The target is a BRCT domain-containing protein from Rhodoferax.

Target sequence: MLSPKLLRILRSKSPFTEDQISQLTENDGWNWVYTNLSPRKQKQSGSEICFTGFGINDKAELSLKAAEAGLHVVGSVTKGLVFLCVGENPGYSKIAKAQDQNVQLLDAPQFLNLIETGELP

Starting nanobody, numbered sequentially along the chain: EVQLVESGGGLVQAGGFLRLSCELRGSIFGLRAVAWFRQAPGKEREFVAGMNGDGNTAEFVKGRFTISRDNAKSTVYLQMSSLKPEDTAIYFCARAGGGGYELIRDSFRYWGRGTQVTVSS

Predicted complex (target, then binder):
Amino acid sequence: MLSPKLLRILRSKSPFTEDQISQLTENDGWNWVYTNLSPRKQKQSGSEICFTGFGINDKAELSLKAAEAGLHVVGSVTKGLVFLCVGENPGYSKIAKAQDQNVQLLDAPQFLNLIETGELP
Amino acid sequence: EVQLVESGGGLVQAGGFLRLSCELRGSIFGLRAVAWFRQAPGKEREFVAGMNGDGNTAEFVKGRFTISRDNAKSTVYLQMSSLKPEDTAIYFCARAGGGGYELIRDSFRYWGRGTQVTVSS
């Protein structure tokens, strides 16, 4: 009963079984697609991360990986900062502020593992 | 290591209420899809409700089950109302693997042991 296009999308891009798909109306199926498969601009719910102590190229590369993983990269230790990723030559004031706010400190290997697996060090 | 710990299951009369809890231990909270599935005897495991990496929710059991989260406790909830005997099942919490942003059937890698919900008539 569902349109062929919607069926293909739901079979490949939803958590539904075939039995569950058979129970959906066309409207309900498309609502799923629009709600769950459309690009989202509200990545601001992602945990904030700041990088300190990296060279310009390394910082840019790590920041891109963080953004691709859904983290919100910020340039300073904000009140909402969750992670501070610390390189070889970190800013003392950033580390001190992060520690005062109980921000989790990571090195680069720990950060890369976090975005790969979602496992906290 | 990532561990998902469900609680809150039990025996309840038809029309009743339950709240299931899933604590995500050793896991980043948010940024990954998380969902509740259920499996009744002799049936395949099916999607109940989920939350994508941006915090947008979706549900299959319209109007009776609601997914929510408590960021401070790294806990996802399934609020179940107007329970019916056909809701009797083992309820599982699951989290998507690394990079798993969307609610896609094959992306769920980490699973809890499940909690039994039994609805008597």

All structures and binding effects here are computed, not measured.

## Design 1

Is predicted binding diminished by the nanobody swaps I28N/R32F/L103S?

Result: Yes, greatly. In the parent, the best design so far, I28 lies against target F83, L114 and G118, R32 hydrogen-bonds to target I115's backbone, and L103 touches target P15 and W32. The variant has no reliable pose, so the cause is unclear.

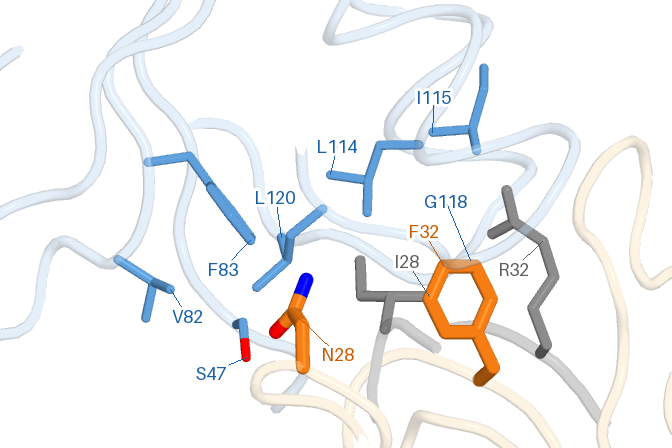
I28N/R32F near target F83, L114 and I115, with old side chains gray, new ones orange and target residues blue. Only one of the repeated predictions is pictured each time, with dashes for its possible hydrogen bonds; only those that persist from model to model count as bonds in the text.

## Design 2

If N56R/E102Y were the only difference from the parent, would predicted binding remain the same?

Result: No, it would increase. In CDR2, previously unengaged position 56 now hydrogen-bonds to target T35 and S38. In CDR3, a marginal glutamate becomes a tyrosine that rests on target L37 and bonds to the target backbone at S38 and R40. Longer reach may help at either position. Both swaps carry forward.

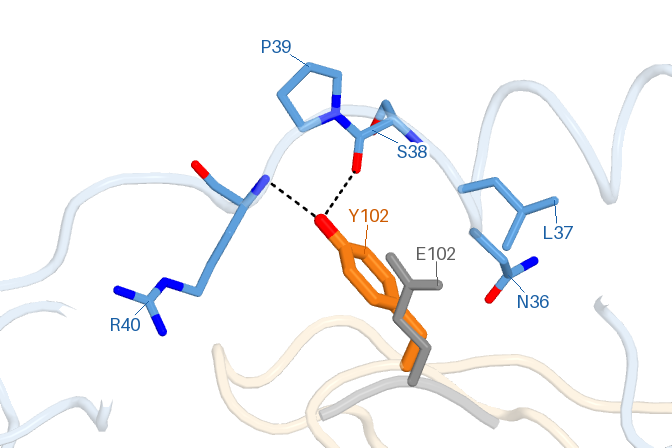
E102Y beside target L37, S38 and R40.

## Design 3

Relative to the parent, is L31N/R32N/R56T predicted to bind more tightly or more loosely?

Result: More loosely. N31 adds a backbone bond to target A69, but N32 loses target I115, and T56 merely touches target T35. The shorter side chains give up the arginines' hydrogen bonds, which may contribute.

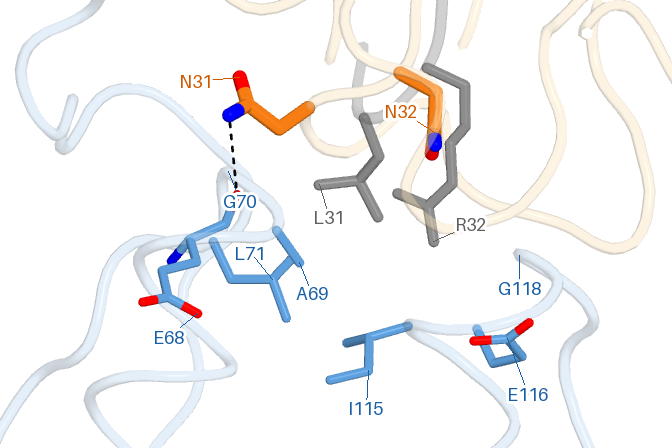
L31N/R32N near target A69, G70 and I115.

## Design 4

Does A58F/G100R/Y101R diminish modelled binding?

Result: No, it enhances it. Alanine 58 hardly reaches the target, whereas phenylalanine meets target F16, L24, D28 and W32. Neither new arginine makes a firm contact, so covering this largely hydrophobic patch is the likeliest explanation. All three swaps join the parent.

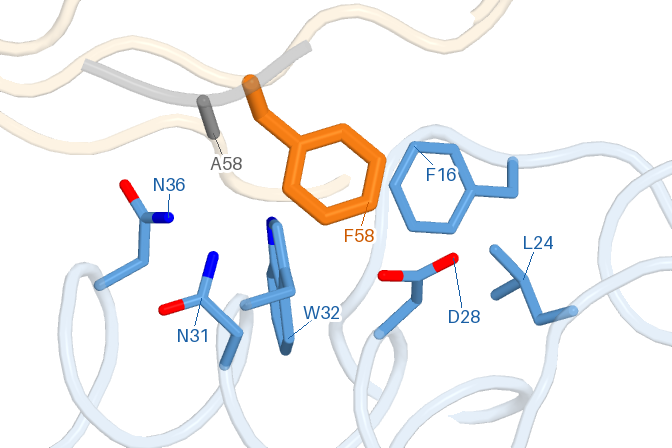
A58F among target F16, L24, D28 and W32.

## Design 5

With only R95M/G98T/I104W changed, would computed binding stay the same?

Result: No, it would decrease. W104 expands a contact with target W32 into a patch including I9, V33 and L37, but the pose shifts. M95 cannot replace arginine's bonds to the target backbone at T117 and G118, and T98 holds nothing. Broader packing does not ensure a better fit.

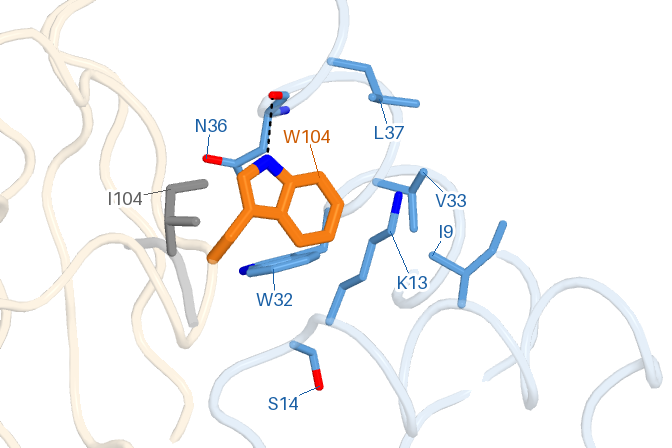
I104W among target I9, W32, V33 and L37.

## Design 6

Is G30S/R56N/I104L a tighter or a looser binder in the model?

Result: Neither; it roughly matches the parent, which stays. L104 keeps target W32 and adds L37, while position 30 remains unengaged. Parental R56 now sits near the like charge of target R40, so trading it for an asparagine touching target T35 plausibly costs little.

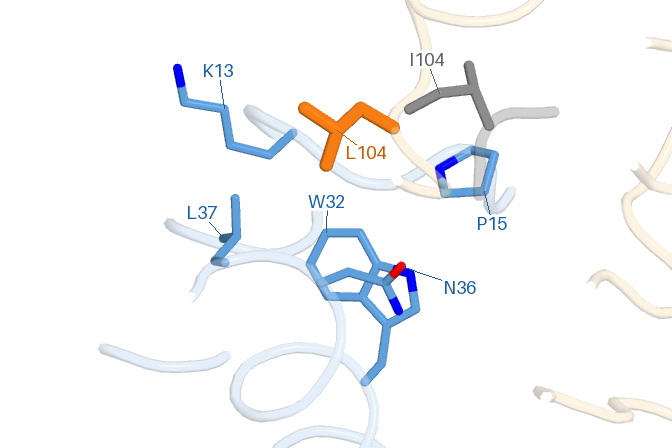
I104L beside target W32 and L37.

## Design 7

Is predicted binding diminished in D54T/R105Q/F108D?

Result: Yes, sharply. Parental R105 hydrogen-bonds to the target backbone at R11, K13, S14 and F16, and Q105 keeps none of this. Arginine's long, donor-rich side chain probably suits those carbonyls. T54 gains target Q42, while D108 loses a faint contact with target P15.

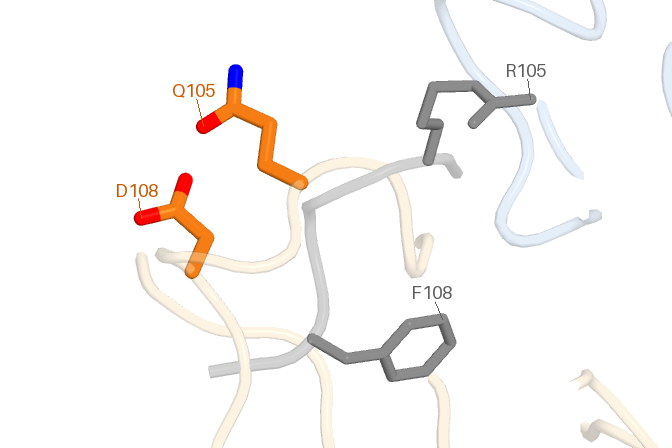
R105Q/F108D, with the old binder laid onto the new pose and no target residue close enough to draw.

## Design 8

If D54S/F108E/Y110N were the only change, would predicted binding hold steady?

Result: No, it would fall steeply. N110 loses tyrosine's bond to target T117's backbone, while position 54 stays peripheral. F108 only grazes target P15, but replacing it and Y110 with polar residues may remove support for CDR3.

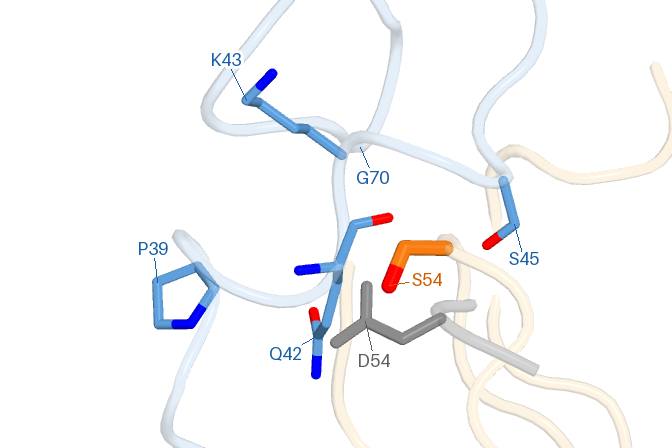
D54S near target P39, Q42 and S45.

## Design 9

Against the parent, is L31P/F58I/R101L expected to bind more tightly or more loosely?

Result: More loosely. I58 retains target F16 and W32 but misses L24 and D28, suggesting that it covers the patch less well than a ring. P31 also loses target G46, G70 and L71. Position 101 remains marginal.

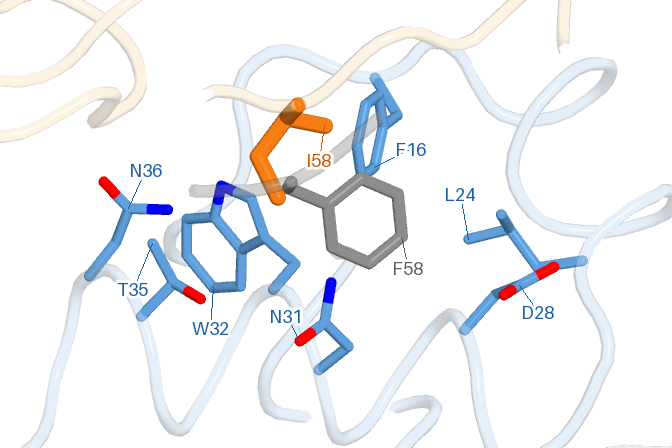
F58I near target F16, L24 and W32.

## Design 10

Does S27T/F58W/R105D diminish computed binding?

Result: Yes, severely. W58 keeps phenylalanine's partners and adds a hydrogen bond to target N31, and T27 bonds to target G118. However, D105 retains only the backbone-to-backbone bond with target K13. A carboxylate cannot donate hydrogen bonds to carbonyls, making this swap the main suspect.

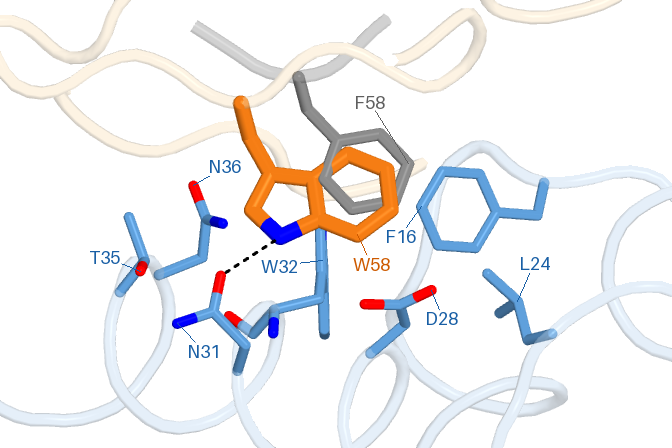
F58W among target F16, L24, N31 and W32.

## Design 11

Would modelled binding be unchanged with N52K/D54N/Y102H alone?

Result: No, it would drop greatly. Parental N52 hydrogen-bonds to target T35 and N36, Y102 lies against target N36 and P39, and D54 is peripheral. A long, charged lysine may not fit asparagine's place, but without a dependable pose that remains a guess.

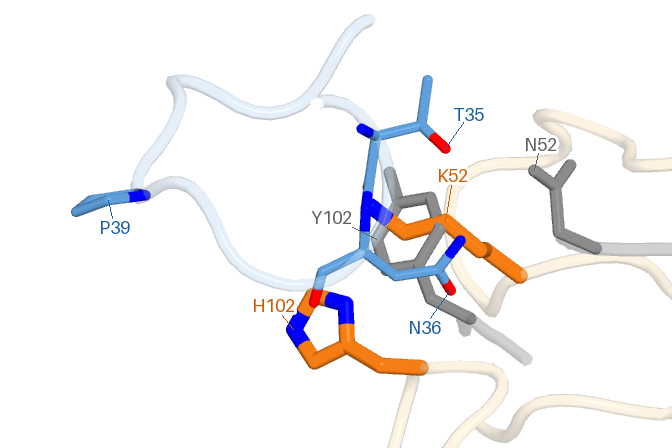
N52K/Y102H near target T35, N36 and P39.

## Design 12

Is R56N/F108E predicted to be tighter or looser than the parent?

Result: Looser. N56 leaves target R40 and just brushes T35, while E108 loses target P15. Since Design 6 tolerates R56N, suspicion falls on F108E. Phenylalanine's slight contact hardly explains this, so its role may be structural.

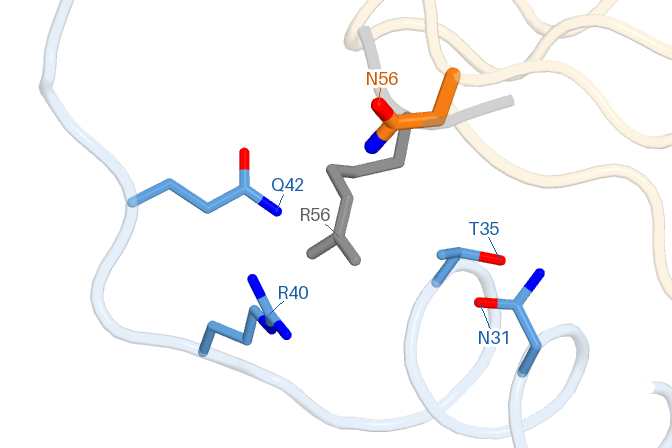
R56N near target T35 and R40.

## Design 13

Is expected binding diminished in L31I/L103F/R105Y?

Result: Yes, greatly. Y105 touches target K13 but loses all of arginine's hydrogen bonds, again pointing to position 105. Blame may be shared: I31 loses leucine's contacts, and F103 stays against target N36 without the backbone bonds to it and W32.

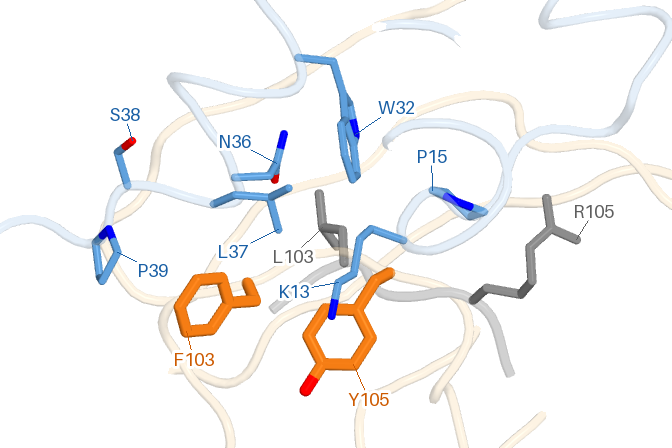
L103F/R105Y near target K13, W32 and N36.

## Design 14

If R32G/R56D were the only difference, would predicted binding remain the same?

Result: Yes, about the same, and the parent stays. G32 gives up bonds to target A69 and I115. In a shifted pose, D56 replaces the repulsion from target R40 with a salt bridge to target K41. The effects may cancel, or neither arginine may matter much.

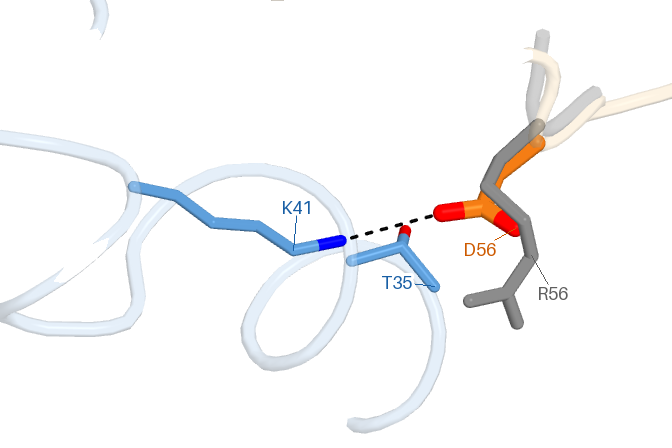
R56D near target T35 and K41, with the old binder laid onto the new pose.

## Design 15

Compared with the parent, is I28N/G99S/S107N modelled as tighter or looser?

Result: Tighter. N28 trades target L114 and G118 for L120, while S99 and N107 make no lasting contact. The pose shifts, letting binder D54 form a salt bridge with target K41, Y102 lean on that lysine, and F37 meet target P15. This rearrangement may explain the gain, though no single swap can be credited. All three carry forward.

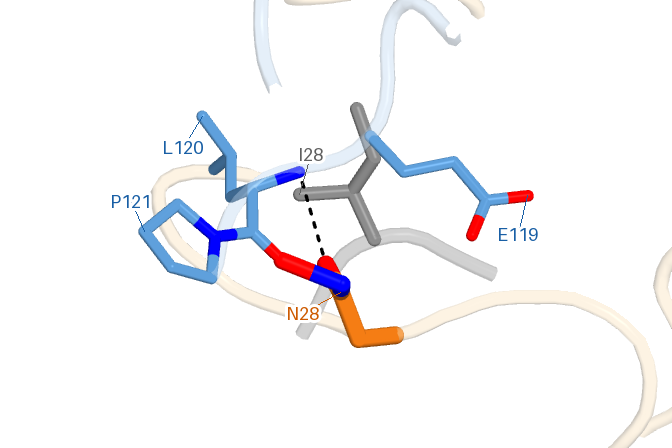
I28N near target E119, L120 and P121, with the old binder laid onto the new pose.

## Design 16

Does N28Y/R32H/Y102S diminish predicted binding?

Result: Yes. Y28 reaches widely across target S47, L71, F83, L114 and L120, but H32 loses arginine's bond to target G118, and S102 keeps target N36 while losing K41. The pose shifts, breaking binder N52's bond to target N36 and D54's salt bridge. Those losses may outweigh the new packing.

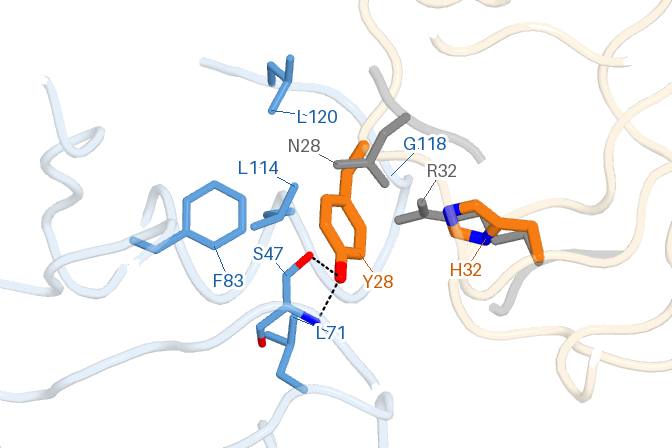
N28Y/R32H near target F83, L114 and G118, with the old binder laid onto the new pose.

## What the target wants

Design 15 is the best overall, with a confidently modelled interface and far better predicted binding than the start. It carries I28N/N56R/A58F/G99S/G100R/Y101R/E102Y/S107N.

Final sequence: EVQLVESGGGLVQAGGFLRLSCELRGSNFGLRAVAWFRQAPGKEREFVAGMNGDGRTFEFVKGRFTISRDNAKSTVYLQMSSLKPEDTAIYFCARAGGSRRYLIRDNFRYWGRGTQVTVSS

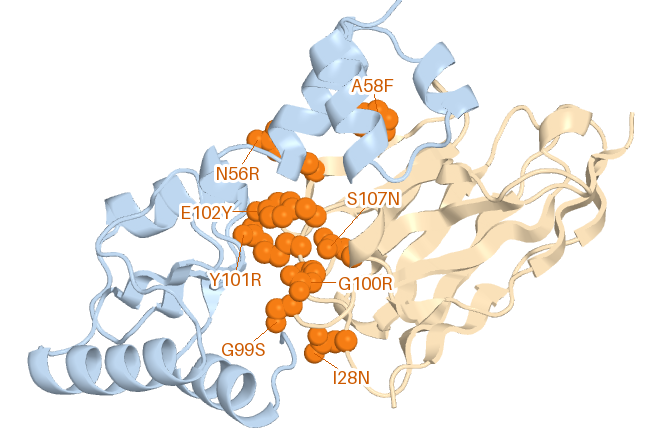
The final complex, with the target pale blue, the binder pale orange and side chains that differ from the start as orange spheres.

The predictions favor aromatic cover for target P15, F16, L24 and W32, supplied by binder F58 and framework F37, F47 and F60. They favor arginine at binder 105, bonding to the target backbone from R11 to S14.

Along target T35 to K41, the preferred binder offers a compact hydrogen-bonding N52, an acidic D54, an aromatic Y102 and aliphatic residues at 103 and 104. Binder position 56 appears tolerant, and extensive packing at 28 seems unnecessary.

The predictions argue against replacing binder R105, putting an acid at 108, or adding bulk at the expense of existing hydrogen bonds. Because the swaps come in groups, each preference remains an inference.